# Fitting a nanobody to a helical surface of DNA primase

This site on a Hyphomicrobiales DNA primase posed a problem of mixed chemistry. The target's nonpolar Ile23, Trp27, Leu93 and Met96 shared a largely helical surface with charged Arg11, Asp21, Arg26 and Lys92. A binder had to cover the greasy groups while leaving each charge with water or a partner.

Target sequence: MTAPRRIAFQRIAEAAIQHADAIVTRWLPGGKREGSEWCALNPMRADGRKGSFKVNLKSGKWGDFATGDRGGDLIALAAYLHRLDQGEAAKKLADMLGIDAYE

Starting nanobody: QGQLVESGGGLVQPGGSLRLSCADAGSTFSKYVMAWYRQAPGKERELVARILNDGSTKYADFVKGRFTISRDNAKSTLYLQMNSLKPEDTAMYYCARFNVTQDSFSSYWGQGTRVTVSA

Predicted complex (target, then binder):
């Protein structure tokens, strides 16, 4: 038992996206679905127009066009919204989803 | 947090039916996303079905209309009606409760109930 195990970022992100509608709508309450996107206020800043923060529910890509914050998957979104580093967010999502966090 | 207790598993012939139950003893059941997962030997757990507090559902592709997830908030109980069972449905079936809020995300899992589909 010598080498640190590698976090399975891609597999965790793929598992999380299976639940995007349930997760994202609860992380970002009060939003509206527009096509395949969830459009909401950015909870990390005081105010903004509804629709400035968008999460694609099929891909997990997200961004706030007003601030330039963005990310490529729900791991990055968890890290952003919950003030976690990427590894912490991935492991917490894997734990929530009942899957092994490591390759 | 209360425990999740699954029941209703057993041995059944292909084509048969089972109804799984999951009792949530001591929480505000109605607020949670609830799900059934399964795990066959040597495989990862996989989602079977998920139901939101508003009753909307999602099923894994392999379910293909054979299973129905439901919840009874008055009894704090989650159900999985499994019809047209196949040998590949043999697995330990787990109930899961997801607690996802603006501030946190976590889950709680039952101990599982075994389903065996054998000719």
């Amino acid at each position: 038992m010598t080498a640190p195990r590698r976090i399975a970022f891609q597999r965790i992100a793929e598992a999380a996206i299976q639940h995007a509608d349930a997760i994202v709508t609860r992380w970002l309450p009060g939003g509206k679905r527009e096509g395949s996107e969830w459009c909401a206020l950015n909870p990390m800043r005081a105010d903004g127009r509804k629709g400035s923060f968008k999460v694609n529910l099929k891909s997990g890509k997200w961004g706030d066009f007003a601030t330039g914050d963005r990310g490529g998957d729900l791991i990055a979104l968890a890290a952003y919204l919950h003030r976690l580093d990427q590894g912490e967010a991935a492991k917490k999502l894997a734990d929530m989803l009942g899957i092994d966090a490591y390759e | 947090q209360g425990q999740l207790v699954e029941s209703g598993g057993g041995l059944v012939q292909p084509g048969g039916s089972l109804r799984l139950s999951c009792a949530d003893a001591g929480s505000t059941f109605s607020k949670y996303v609830m799900a059934w997962y399964r795990q066959a030997p040597g495989k990862e757990r996989e989602l079977v079905a998920r139901i939101l507090n508003d009753g909307s559902t999602k099923y894994a592709d392999f379910v293909k209309g054979r299973f129905t997830i439901s919840r009874d908030n008055a009894k704090s109980t989650l159900y999985l009606q499994m019809n047209s069972l196949k040998p590949e449905d043999t697995a330990m079936y787990y109930c899961a409760r997801f607690n996802v809020t603006q501030d946190s995300f976590s889950s709680y899992w039952g101990q599982g109930t075994r389903v065996t589909v054998s000719a």

Every structure and change in binding described here came from computer prediction, with nothing measured at the bench. Residues are numbered sequentially along each chain, not by an antibody scheme. Each trial made substitutions in the binder and was compared with the reference, the best design up to that point.

## CDR3 and the nonpolar patch

Trial 1 made Q102P in CDR3, the binder's third recognition loop, where Gln102 rested against the target's Pro29. The substitution was predicted to be very harmful, and the variant could not be placed reliably on the target. Proline restricts the backbone and lacks an amide hydrogen, which may have disturbed the loop in this sequence.

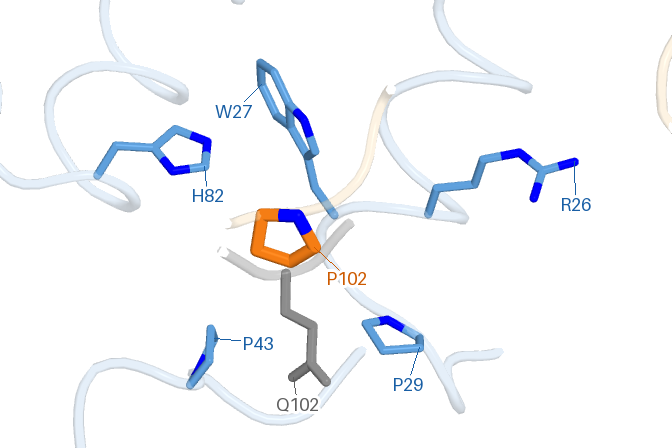
Q102P is shown near target Arg26, Trp27 and Pro29, with the old side chain gray, the new one orange and target residues blue. These views use one predicted model apiece and draw its polar contacts as dashes; the discussion ignores those that don't recur across predictions.

In trial 2, S107R replaced a CDR3 serine that touched target Met96 and hydrogen-bonded to its backbone. The variant ranked far lower and had no dependable binding geometry. Arginine was probably too long for a position so close to the target's main chain.

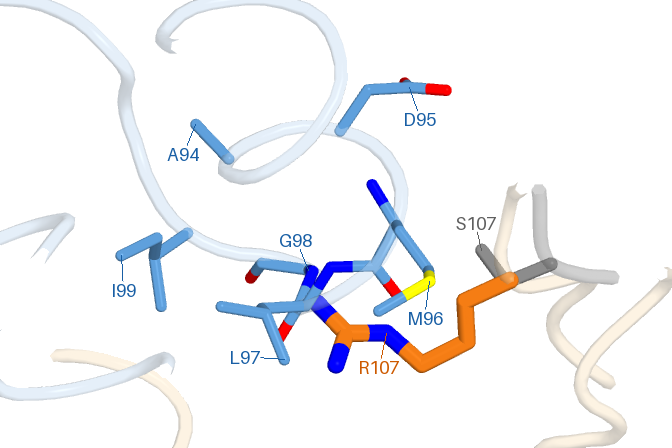
S107R is shown near target Asp95, Met96 and Leu97, with the variant laid onto the earlier design's pose.

Trial 3 tried Q102S at the glutamine beside target Pro29. The modelled interaction became much weaker, leaving the binder's placement uncertain. Serine lacks proline's backbone restrictions, so the loss of glutamine's longer polar side chain may have mattered in both cases.

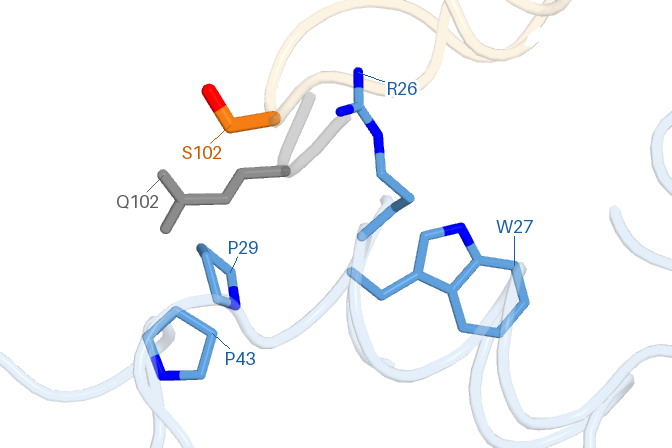
Q102S appears beside target Arg26, Trp27, Pro29 and Pro43.

Trial 4 introduced F105M. The binder's Phe105 sat in a pocket formed by target Trp27, Ala78, His82, Leu84, Lys92, Leu93 and Met96. The change was predicted to be strongly deleterious, and no trustworthy complex emerged. Methionine is also nonpolar, but its thin, flexible chain probably filled the pocket less well than a flat ring.

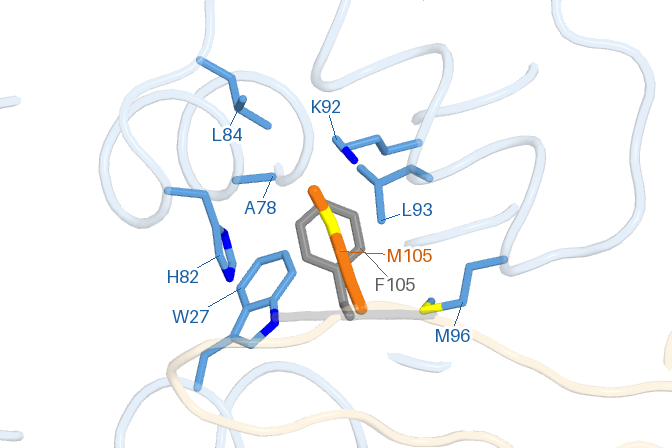
F105M is shown among target residues including Trp27, His82, Leu93 and Met96.

S106L, in trial 5, altered the next CDR3 residue, which only grazed target Met96. It ranked far below the reference, without a clear bound arrangement. So slight a contact did not explain the result, although serine may have helped shape the loop.

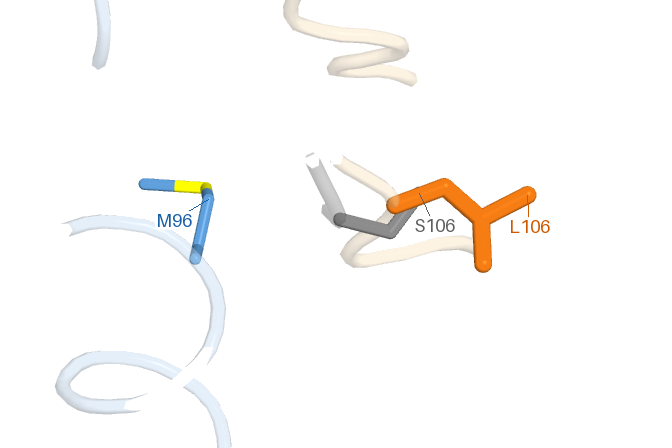
S106L appears next to target Met96.

Trial 6 made V100I, adding one carbon to a CDR3 valine that lay against target Ile23, Arg26 and Trp27. This was predicted to be helpful, and the variant became the reference. Ile100 still met target Ile23 and Arg26 but reached Met96 in place of Trp27. Its extra length plausibly bridged the nonpolar patch better while preserving valine's branching near the backbone.

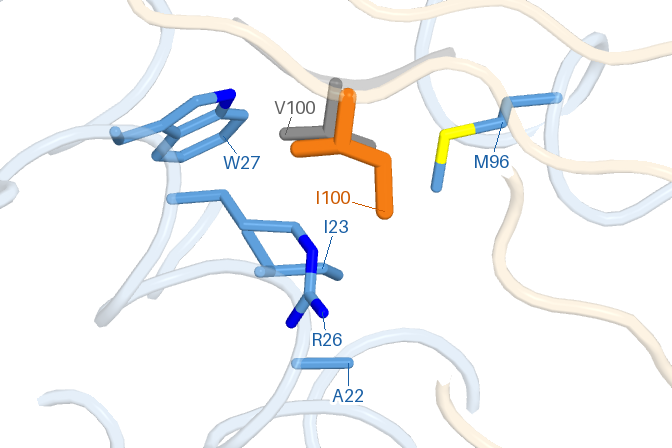
V100I is shown with target Ile23, Arg26, Trp27 and Met96.

With Ile100 in place, trial 7 repeated Q102P at the contact with target Pro29. The modelled interaction was much weaker. This time the complex could be interpreted, and Pro102 still touched Pro29. That contact did not account for the drop, which may instead have reflected backbone strain or the missing polar group.

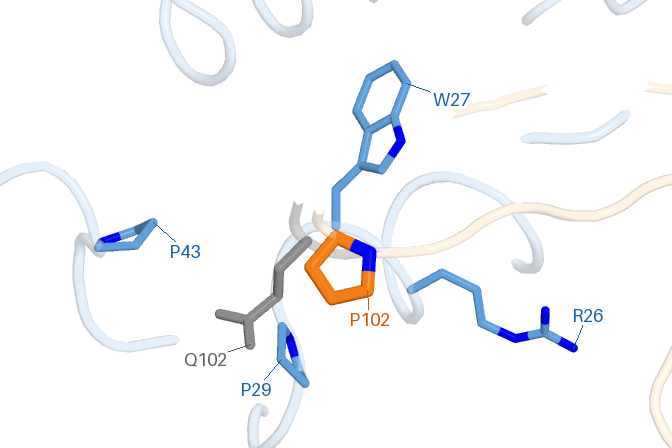
Q102P is drawn with target Arg26, Trp27, Pro29 and Pro43.

## The face over target His19 and Ala22

Trial 8 combined V33L + L52V + F98L + F105Y. In the reference, CDR1 Val33 touched target Arg26, CDR2 Leu52 met target Ala22, CDR3 Phe98 lay on target His19, and Phe105 filled its pocket. The set was predicted to be very harmful, and no reliable placement was found. Burying tyrosine's hydroxyl or losing the ring at position 98 could have been costly, but no single substitution could be blamed.

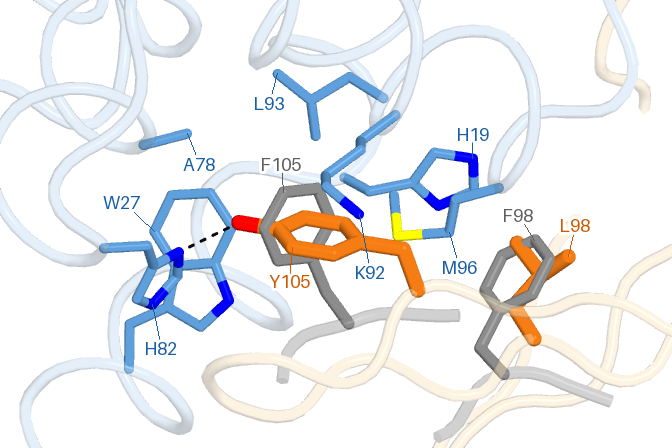
F105Y and F98L are shown with target residues including His19, Trp27, His82 and Met96.

Trial 9 made R50K + F98Y + T101I + D103E. CDR2 Arg50 lay against target His19, hydrogen-bonded to it and formed a salt bridge with target Asp21. The binder's Phe98 also met His19, while its Thr101 brushed target Arg26, Trp27 and His82, and its Asp103 skimmed that same His82. The variant ranked far lower, with its position on the target unresolved. Lysine keeps arginine's charge but loses its flat hydrogen-bonding group, one possible cause among changes that were not separated.

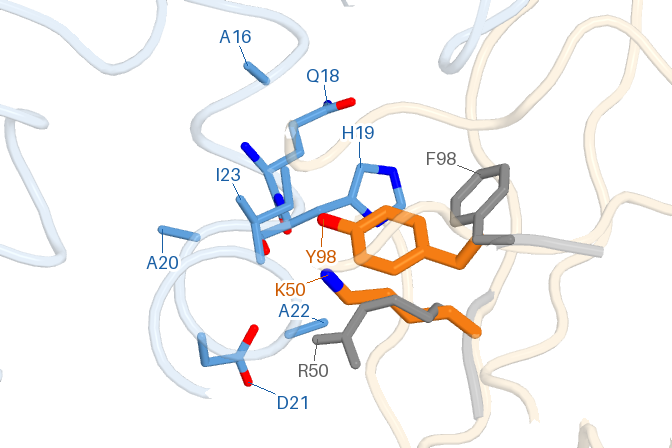
R50K and F98Y appear near target His19, Asp21 and Ala22, with the variant laid onto the earlier design's pose.

In trial 10, V33F enlarged the CDR1 residue that touched target Arg26. The modelled interaction got stronger, and Phe33 joined Ile100 in the reference. The ring spanned target His19, Ala22 and Arg26. Nearby, the binder's Phe98 switched from target His19 to Met96, and Ile100 gained contact with target Trp27. The larger side chain likely filled spare room along the helix and let its neighbours settle onto nonpolar surface.

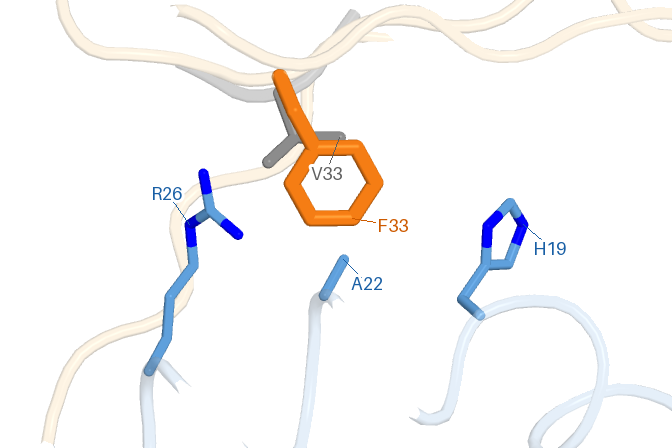
V33F is shown against target His19, Ala22 and Arg26.

## The packing around target Trp27

Trial 11 put F105N into the pocket, where the binder's ring still touched target Trp27, Leu93, Met96 and the rest of the lining. The prediction was strongly deleterious, with no credible bound geometry. A short polar amide would probably have left a cavity and shed water without finding good hydrogen-bond partners.

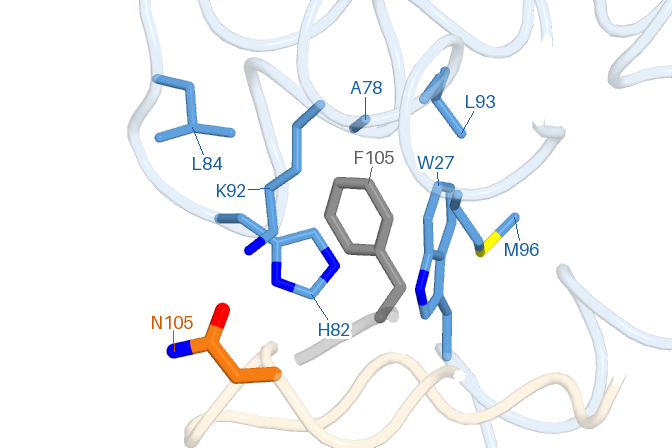
F105N appears among target Trp27, His82, Leu93 and Met96, with the variant laid onto the earlier design's pose.

Trial 12 tested I100F, replacing an isoleucine nestled among target Ile23, Arg26, Trp27 and Met96. It ranked much lower and could not be positioned with confidence. Since valine and isoleucine had both fitted here, the rigid ring probably exceeded the available space.

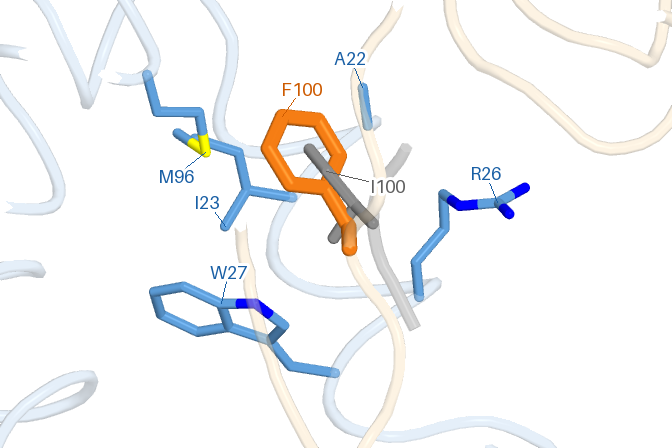
I100F is drawn with target Ile23, Arg26, Trp27 and Met96.

## CDR2 and the CDR3 tip

R50S, in trial 13, removed the arginine that lay on target His19 and paired with target Asp21. The modelled interaction weakened sharply. Ser50 scarcely reached His19, and the salt bridge was gone. The binder's Leu52 gained contact with target Ala22, while Phe33 lost target Arg26. Position 50 thus appeared to need arginine's reach, its charge or both.

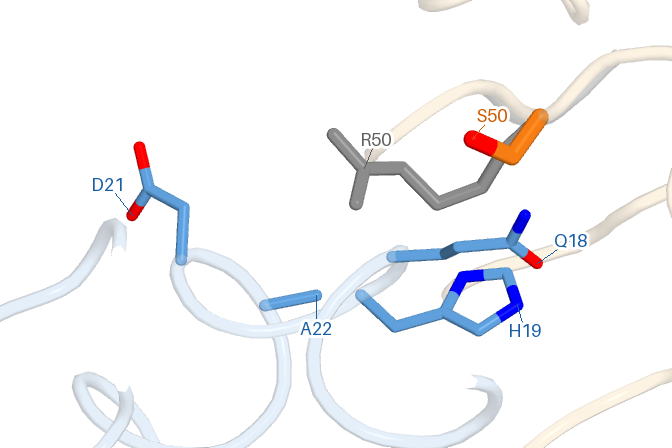
R50S is shown near target Gln18, His19, Asp21 and Ala22.

Trial 14 combined N53D + N99R + I100V + Q102P. CDR2 Asn53 hydrogen-bonded to target Arg26, whereas CDR3 Asn99 had no consistent target partner. Ile100 touched target Ile23, Arg26, Trp27 and Met96. Gln102 met target Pro29, and its backbone hydrogen-bonded to that of Arg26. Together the substitutions were predicted to be beneficial, and all four entered the reference.

Asp53 now formed a salt bridge with target Arg26, and Arg99 made no lasting contact. Val100 retained isoleucine's partners except Met96, Pro102 kept only the Pro29 contact, and the binder's Arg50 gained a hydrogen bond to the backbone of target Gln18. The new charge pair was a plausible source of the gain, but it was never tested alone. Since Q102P by itself had twice ranked far lower, its effect seemed to depend on the surrounding sequence, or to be outweighed here.

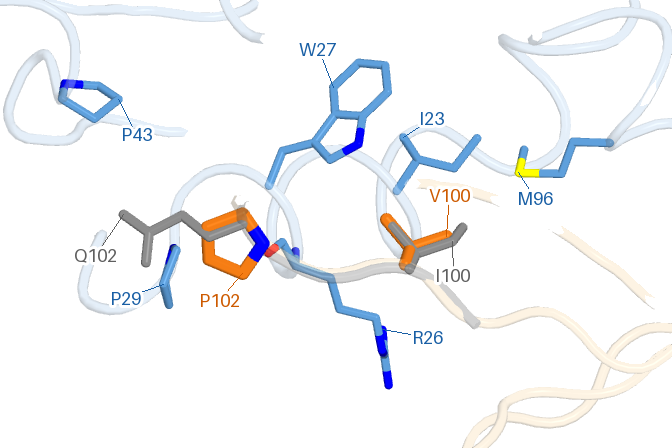
I100V and Q102P are shown with target Ile23, Arg26, Trp27, Pro29 and Met96.

Trial 15 applied F105M to this reference, in which Phe105 had the same pocket contacts as before. The variant ranked lower, though the drop was smaller than in trial 4. Met105 touched target Trp27, His82, Lys92 and Leu93 but missed Ala78, Leu84 and Met96. The rest of the interface may now have held the binder in place despite a partly filled pocket.

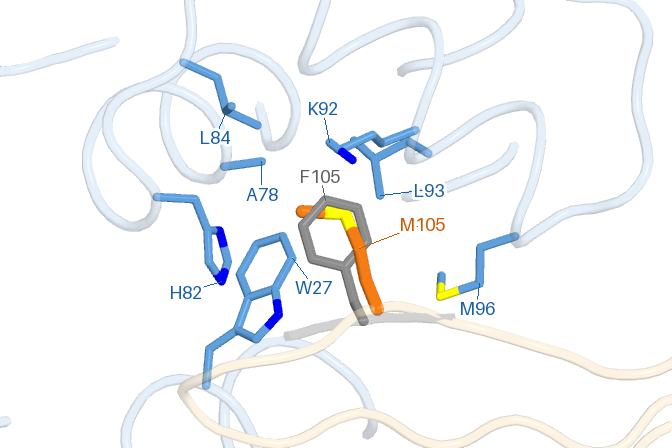
F105M is drawn with target Trp27, Ala78, His82, Leu84, Lys92, Leu93 and Met96.

In trial 16, P102L replaced the proline resting on target Pro29. The substitution was predicted to be highly deleterious. Leu102 touched Pro29 too, so the contacts offered no explanation. In this sequence, proline's rigidity may have supported a loop shape that leucine could not maintain.

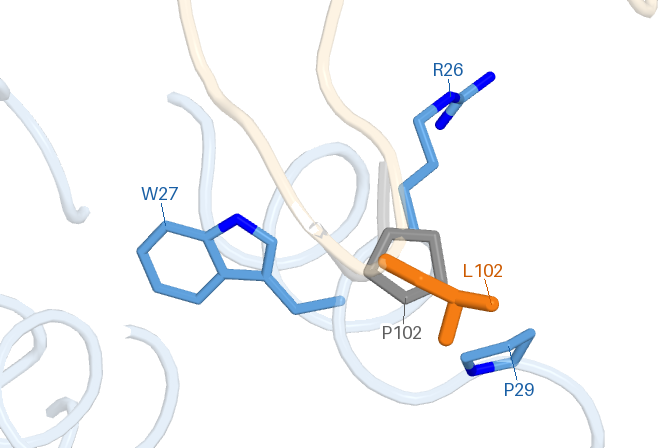
P102L appears beside target Arg26, Trp27 and Pro29.

Trial 17 made D53N + R99D + D103S + S106D. The binder's Asp53 paired with target Arg26, Arg99 had no regular target contact, and Asp103 and Ser106 lightly touched target His82 and Met96, respectively. The modelled interaction became far weaker.

Asn53 still touched Arg26 but without the salt bridge, Asp99 found no steady partner, Ser103 grazed His82, and Asp106 formed a salt bridge with target Lys92. The whole binder also shifted. Its Phe33 moved from target Arg26 to Met96, and its Tyr37 traded a hydrogen bond with target His19 for one with the backbone of Asp95. Its Leu47 reached target Gly98, and its Glu44 lost the salt bridge with target Arg11. The new charge pair apparently did not repay these disruptions, though the individual effects remained unknown.

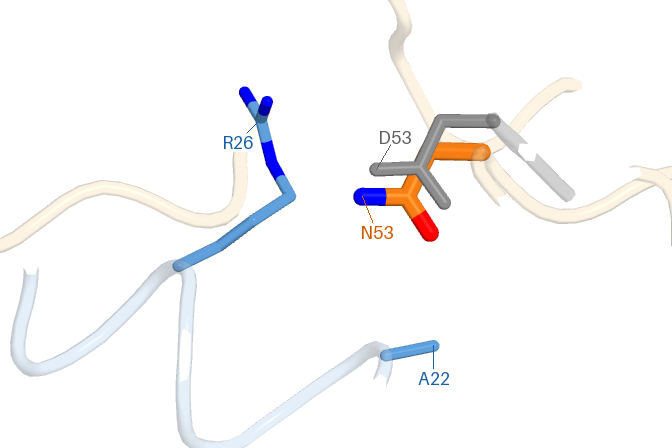
D53N is shown near target Ala22 and Arg26, with the old binder laid onto the new pose.

## The whole interface

The best design came from trial 14 and ranked far higher than the start. It carried V33F + N53D + N99R + Q102P, with position 100 back at valine.

Final nanobody: QGQLVESGGGLVQPGGSLRLSCADAGSTFSKYFMAWYRQAPGKERELVARILDDGSTKYADFVKGRFTISRDNAKSTLYLQMNSLKPEDTAMYYCARFRVTPDSFSSYWGQGTRVTVSA

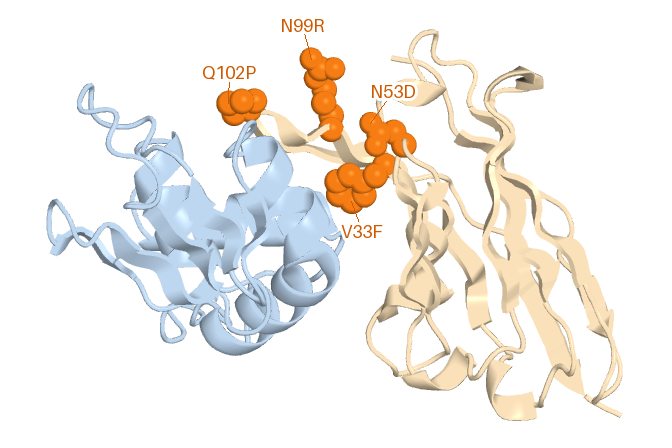
The final complex is shown with the target pale blue, the binder pale orange and the side chains that differ from the start as orange spheres.

The predictions favored a nonpolar core with closely matched side chains: phenylalanine at binder position 105 in the pocket beside target Trp27, another at 33 over target Ala22 and Arg26, and valine or isoleucine at 100. Around it they favored complementary charges, with Arg50 facing target Asp21 and, on evidence from combined substitutions only, Asp53 facing target Arg26. Small, polar Ser107 suited the backbone of target Met96. The binder's framework residues Tyr37, Glu44, Leu47 and Trp109, along with CDR2 Lys58, also made contacts but were never varied.

The predictions disfavored methionine or asparagine at 105, phenylalanine at 100, serine at 50, leucine at 106 and arginine at 107. At 102 they favored glutamine in the earlier sequences and accepted proline only alongside Phe33, Asp53 and Arg99, so those residues were best kept together.